Minibinder variants against a cyanobacterial Mrr domain protein

The starting design was a 93-residue minibinder that sat with its first and fourth helices against the target, a type IV restriction endonuclease Mrr domain-containing protein from Cyanophyceae.

Target sequence: MESKVFKQGNYIWECKSSHHSSGEIDLNYLKTAIKSVETRWEREGKPSGYYYVFPVNLITNTTRQELERFKQAYQGEVDINYYDREQVQKLIQNLSKLSDMKSLVDYIKQVWKV

Starting binder sequence: SRRQRRRDKDVLDNLAELLIYLILNVPDPDGPIDFDPRLIRLQRRFLRSLRRADPRLYREYRRAARRTRDPDRILFLAIQAGVRFALRRFYGQ

Modelled complex:
Amino acid sequence: MESKVFKQGNYIWECKSSHHSSGEIDLNYLKTAIKSVETRWEREGKPSGYYYVFPVNLITNTTRQELERFKQAYQGEVDINYYDREQVQKLIQNLSKLSDMKSLVDYIKQVWKV
Amino acid sequence: SRRQRRRDKDVLDNLAELLIYLILNVPDPDGPIDFDPRLIRLQRRFLRSLRRADPRLYREYRRAARRTRDPDRILFLAIQAGVRFALRRFYGQ
């Protein structure tokens, strides 16, 4: 499982992928990663938003339930969202139809609410 | 191969970082893009990873980019090359 973290201001983005592009996200790995993040937040403060992107992996119903539990636990405090392979693919397909940088930036900001 | 799959994932990771940086650091989509040192480094790193993973697609980008001196257009063409790469290699065209 590979992970890349991007920070800008009070917003954090994490892109997660496995070495196998058809693989699913490991639920126990995700649970451990969430607990680590929660511990850090208790010590250092919460961000305004925290977002997961799974560009090449599907997420199972049980993994989705864990992400929804995490999102619900911080509702009103941290904006938590996640984007799976299908949503990333749709974003990429729509980007291919655009003709300039302005449209591209507008579209991504609209979809990812930034 | 494992090496090729890692090269392909590097392209996707670098494209993602570039796109995230753009949307977080370009507050006005109607205004000019500030090509600060970090944006320039991300664009360069992305393009190097594209060249390693798909030299033919990189050459197509280069041919298109030579037709303009507008840095916004050059960056757009680079991103579109990455988008095309992602559709072919990860999502099935």

Binder helix 1 lay across the target's strand residues K4, F6, Q8 and W13 and reached its helical residues I108, K109 and W112. The following binder loop passed over target M101 to D106, while helix 4 and the tail followed the target from R85 to L104. All complexes described here were computer models, and every outcome was predicted from them rather than measured. Each step began from the best design so far.

Step 1. The changes were I23A and P29F. In helix 1, I23 had touched target I108, K109, W112 and V114, and loop residue P29 had rested on target V105 and D106. The variant ranked higher, and both changes were kept. A23 retained target I108, W112 and a backbone hydrogen bond to K109, while F29 found no stable partner. Binder V26 now met target V105 and binder D28 formed a salt bridge with target K109, although salt bridges to target K4 and K102 disappeared. The helix end and loop may have settled more favorably, but neither change could be credited alone.

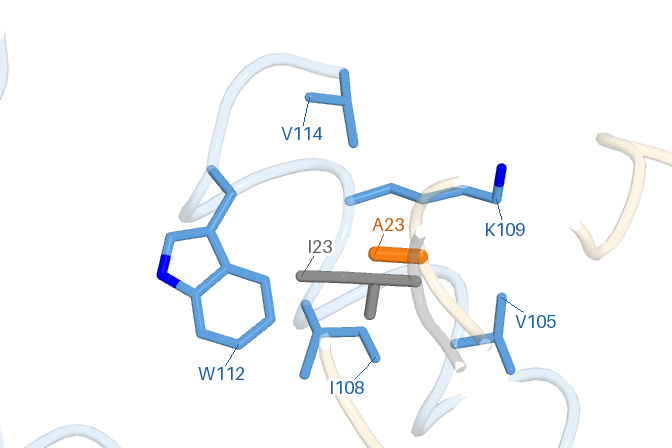
I23A beside target V105, I108, K109, W112 and V114, with the old side chain gray, the new one orange and target residues blue. Dashes in these pictures mark polar contacts in a single prediction; only those that persist from model to model count as bonds in the text.

Step 2. K9Y was paired with D70N. K9, in helix 1, had only grazed target E2 and S17, and loop residue D70 had made no lasting contact. Predicted affinity stayed about the same, and the pair was dropped. Y9 lay against target S17, H19 and V56 and hydrogen-bonded to the backbone of S18, yet these added contacts brought no evident benefit.

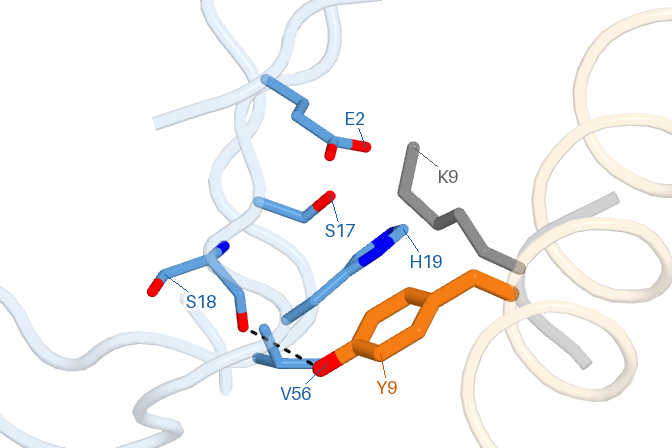
K9Y with target E2, S17, S18, H19 and V56.

Step 3. L75K put a charge in helix 4 where leucine had leaned on target M101. The ranking hardly moved, so L75 stayed. Lysine also reached M101, probably because the hydrocarbon part of its side chain could stand in for leucine.

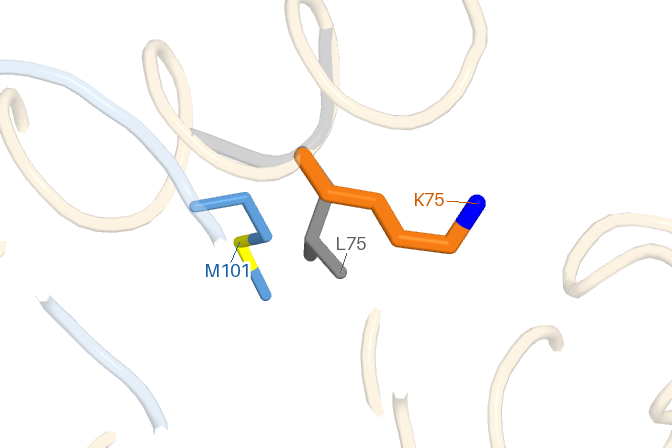
L75K next to target M101.

Step 4. L22V shortened a helix 1 side chain that had also touched target M101. The predicted effect was neutral, and the change was not kept. V22 only skimmed target M101 and V105, suggesting that close packing from this position contributed little.

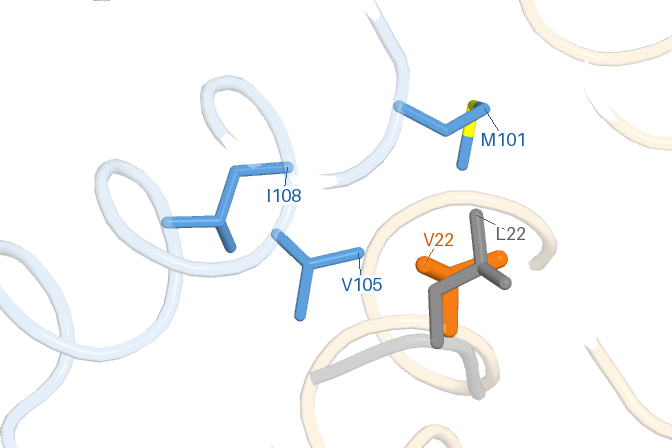
L22V near target M101, V105 and I108.

Step 5. I20L, V26F and F76H were made together. In helix 1, I20 had contacted target F6, W13 and W112. Loop residue V26 had touched target V105 and made a backbone hydrogen bond to K109, and F76 in helix 4 had covered target L98 to M101 and L104. The variant ranked about level and was set aside. L20 lost target F6, F26 made only glancing contact, and H76 hydrogen-bonded to the target backbone at L98 and D100. New polar interactions may have offset the reduced packing.

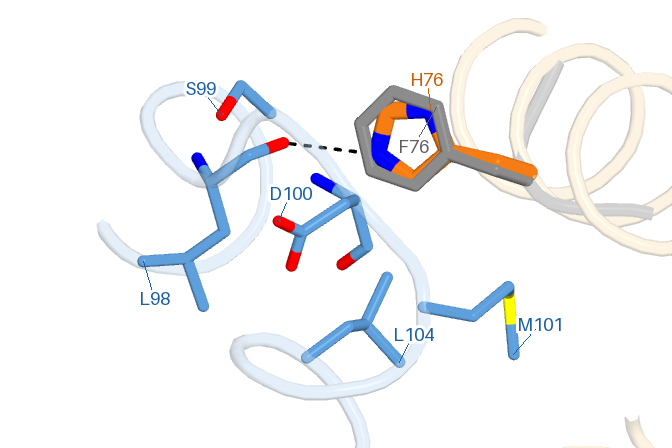
F76H with target L98, S99, D100, M101 and L104.

Step 6. L12Y and Q93T altered a helix 1 residue that had rested on target P55 and the binder's last residue, which had hydrogen-bonded to the target's own Q93. Predicted affinity was essentially unchanged, and neither was adopted. Y12 kept target P55 and added I92, whereas T93 merely brushed target Q89 and binder F90 lost its contacts with target V56 and R85. Gains and losses possibly canceled.

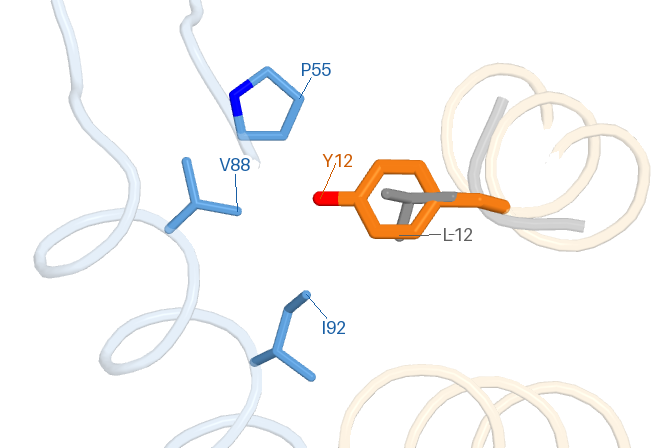
L12Y beside target P55, V88 and I92.

Step 7. D72E came with Y91F. D72 in helix 4 had touched target M101, while Y91 in the tail had lain against target R85 and Q89 and hydrogen-bonded to the backbone of P55. The pair had no clear predicted effect and was left behind. E72 had little contact with target M101. F91, lacking the hydroxyl, lost the hydrogen bond but kept the ring's contacts and added target V88, which may have compensated.

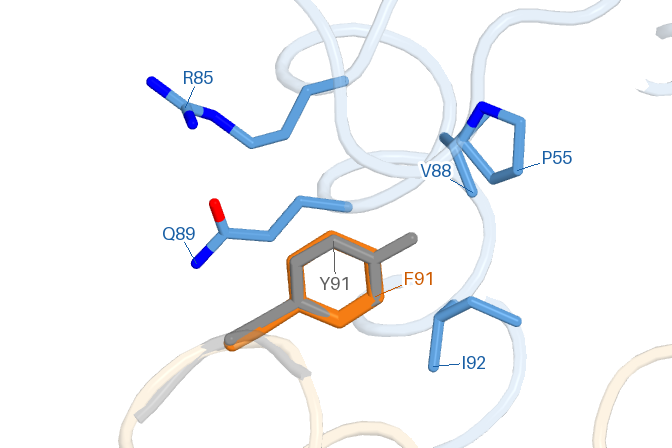
Y91F among target P55, R85, V88, Q89 and I92.

Step 8. The changes were R38K, D72T and F76A. R38 in helix 2 had hydrogen-bonded to target Q8, D72 had met target M101, and F76 had spread over the target loop around that methionine. The design ranked about the same and was not carried forward. K38 scarcely reached Q8, T72 and A76 both touched M101, and binder Q80 gained a hydrogen bond to the backbone of target L98. The contacts did not readily explain why losing so large a ring cost so little.

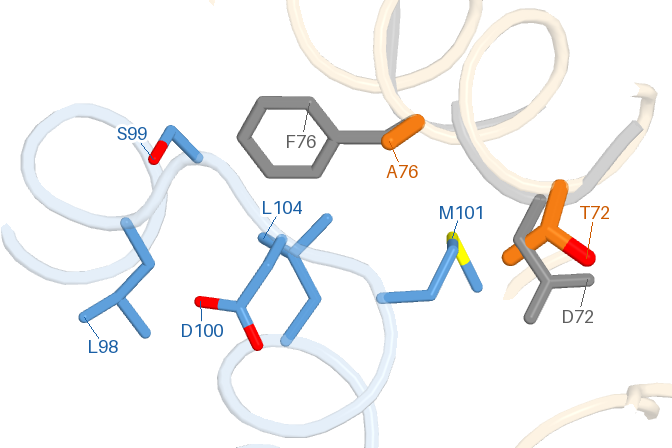
F76A and D72T with target L98 to M101 and L104.

Step 9. A86V and L87I changed neighbors in helix 4, where A86 had grazed target I92 and L87 had contacted target I92 and Q93. Predicted affinity held steady, and the original residues stayed. V86 sat closer against I92 and I87 kept the leucine's partners, while binder F90 lost its backbone hydrogen bond to target R85. This patch seemed to accept several aliphatic shapes.

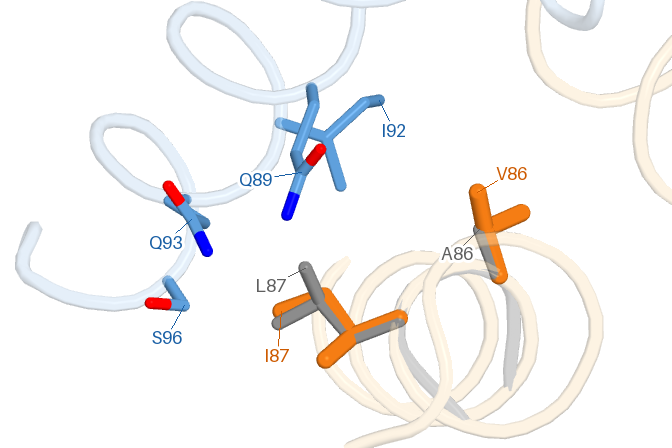
A86V and L87I facing target Q89, I92, Q93 and S96.

Step 10. L24Y replaced a leucine near the end of helix 1 that had touched target Q8, W13 and V114. Predicted affinity rose sharply, and the variant became the best design so far. Y24 kept those partners, added target Y11 and hydrogen-bonded to target W13. Binder N25 also gained a hydrogen bond to target Q8. Tyrosine probably suited this partly aromatic, partly polar surface by offering both a flat ring and a hydroxyl.

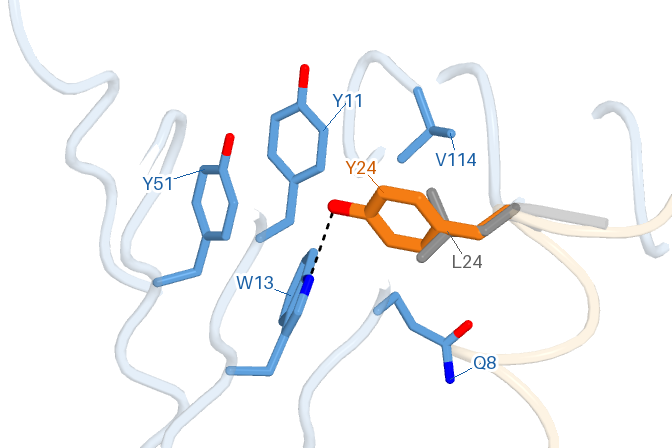
L24Y with target Q8, Y11, W13, Y51 and V114.

Step 11. P27E was combined with Y91F. Loop residue P27 had lightly touched target K109, and Y91 still had its contacts with target P55, R85 and Q89. The predicted effect was negative, and both changes were discarded. F91 behaved as in step 7, and E27 had no settled contact. The salt bridge from binder D28 to target K109 disappeared, as did the contact of binder L12 with target P55. Since Y91F had been tolerated earlier, the likelier cause was a loop disturbed by losing its rigid proline, though no variant tested P27E alone.

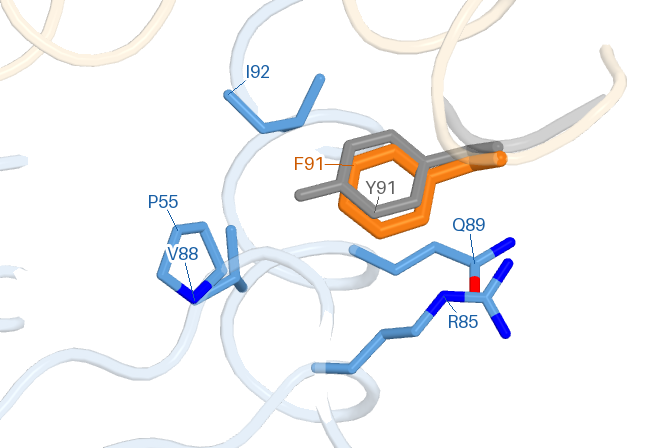
Y91F beside target P55, R85, V88 and Q89.

Step 12. Y21H and F90V replaced two aromatic residues. Y21 in helix 1 had barely reached target Q8, and F90 in helix 4 had touched target V56 and made a backbone hydrogen bond to R85. The variant ranked alongside the best design so far without replacing it. H21 and V90 reproduced those contacts, so neither original ring appeared essential.

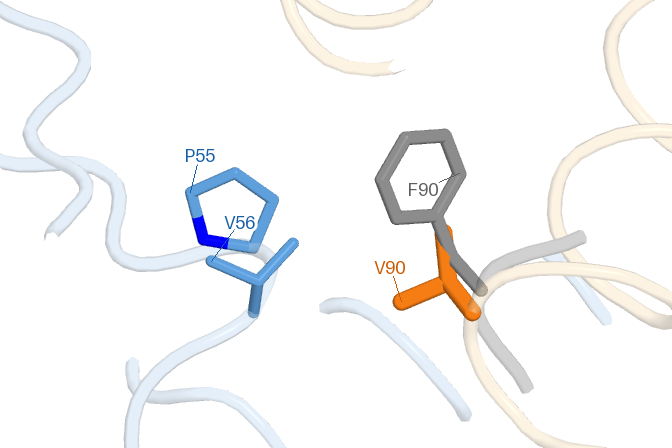
F90V next to target P55 and V56.

Step 13. Y24W enlarged the ring that had sat among target Q8, Y11, W13 and V114 and hydrogen-bonded to W13. This design ranked lower, and Y24 was retained. W24 kept those neighbors and even reached target W112, but the hydrogen bond was gone. A well-placed hydroxyl apparently mattered more than extra surface, consistent with tyrosine's advantage over leucine.

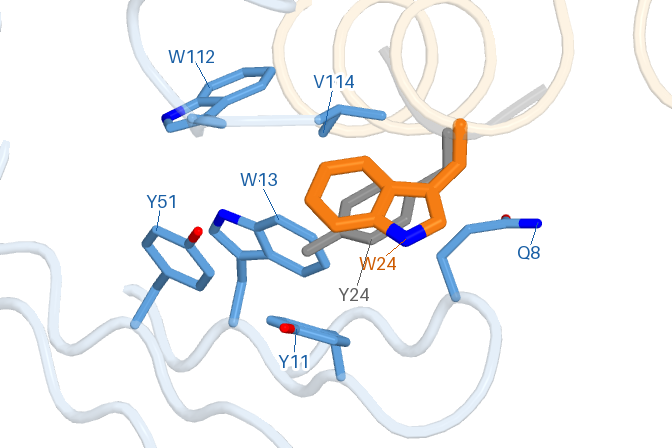
Y24W among target Q8, Y11, W13, W112 and V114.

Step 14. K9T, L19Y and Y91D were introduced together. K9 had skimmed target E2 and S17, L19 in helix 1 had rested on target I108 and W112, and Y91 had engaged target P55, R85 and Q89. Predicted affinity fell steeply, and the set was rejected. T9 touched target H19, Y19 met target L95, L104 and I108 but not W112, and D91 had no persistent contact. Losing the ring at 91 or placing a hydroxyl among nonpolar residues at 19 could each have been costly, and their shares could not be separated.

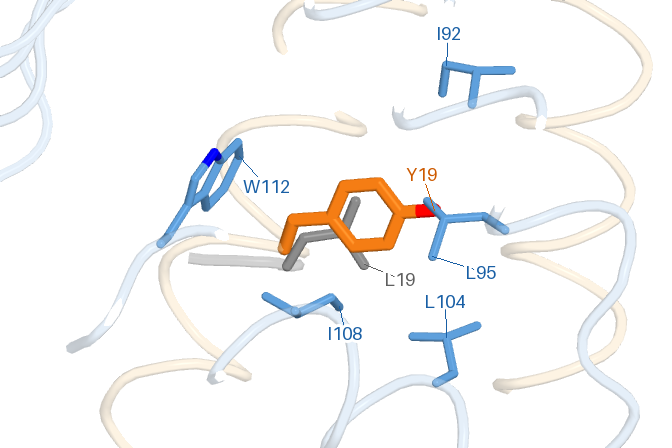
L19Y with target I92, L95, L104, I108 and W112.

Step 15. I20F put a ring where isoleucine had contacted target F6, W13 and W112. The variant ranked far lower, so I20 stayed. F20 touched target F6, Q8, Y11, W13 and Y51 and left W112. Binder Y24 lost both its packing and its hydrogen bond with target W13, bonding to target Y51 instead. The ring probably intruded on the site used by Y24, a matter of bulk that fit the tolerance of leucine in step 5, although that variant lacked Y24.

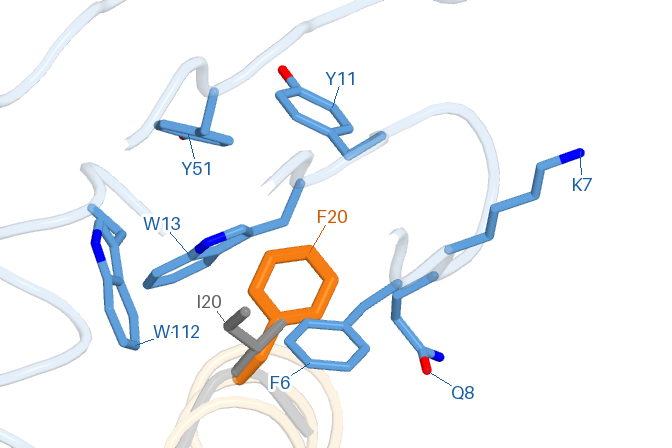
I20F among target F6, Q8, Y11, W13, Y51 and W112.

Step 16. The changes were A16L, L19F and D30E. In helix 1, A16 had only brushed target F6 and C15, and L19 had touched target I108 and W112. Loop residue D30 had lain against target K102. The predicted effect was positive, and all three were kept. L16 reached target P55 and W112, F19 added target L95 to the leucine's partners, and E30 made only faint contact with target K102. Fuller hydrophobic packing along helix 1 was a plausible reason, but no change was isolated.

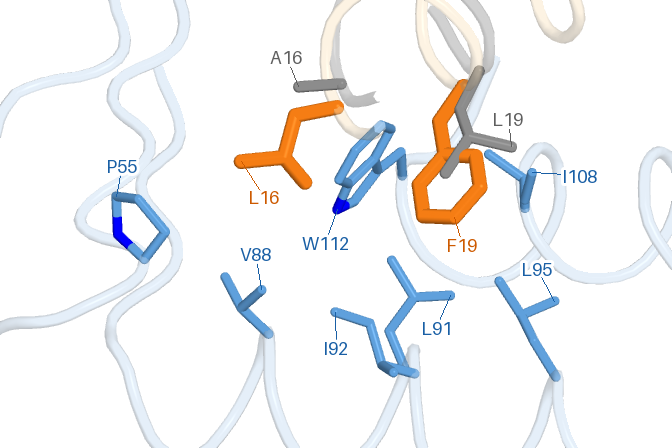
A16L and L19F with target P55, L91, I92, L95, I108 and W112.

The step 16 design was the best overall and ranked far higher than the start, with a confidently predicted interface. It carried A16L, L19F, I23A, L24Y, P29F and D30E.

Final binder sequence: SRRQRRRDKDVLDNLLELFIYLAYNVPDFEGPIDFDPRLIRLQRRFLRSLRRADPRLYREYRRAARRTRDPDRILFLAIQAGVRFALRRFYGQ

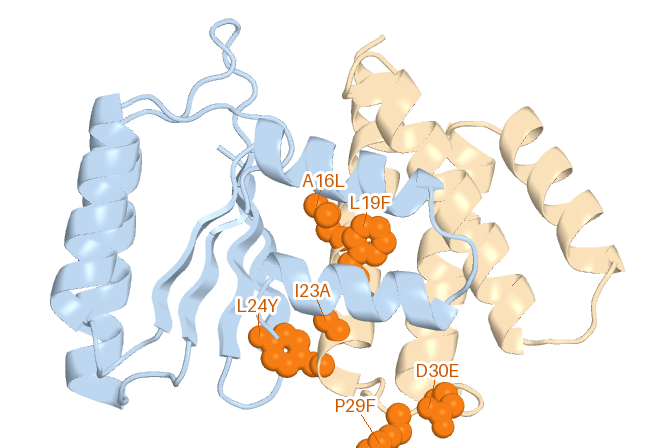
The whole final complex, with the target pale blue, the binder pale orange and side chains that differ from the start as orange spheres.

Against this target, the predictions favored a closely fitted hydrophobic face on binder helix 1. The clearest preferences were tyrosine at 24, hydrogen-bonded to target W13, and a medium aliphatic residue such as isoleucine at 20. Leucine at 16 and phenylalanine at 19, both against target W112, and a small residue at 23 were favored only within combined changes. The higher-ranking designs also kept a salt bridge from binder D28 to target K109 and an aromatic ring at binder position 91 against target R85 and Q89. Helix 4 supplied broad, largely nonpolar contact around target I92 and M101 and tolerated varied substitutions without predicted gain. The predictions argued against phenylalanine at binder position 20 and tryptophan at 24 and, less certainly because other changes accompanied them, against tyrosine at 19, glutamate at 27 and aspartate at 91.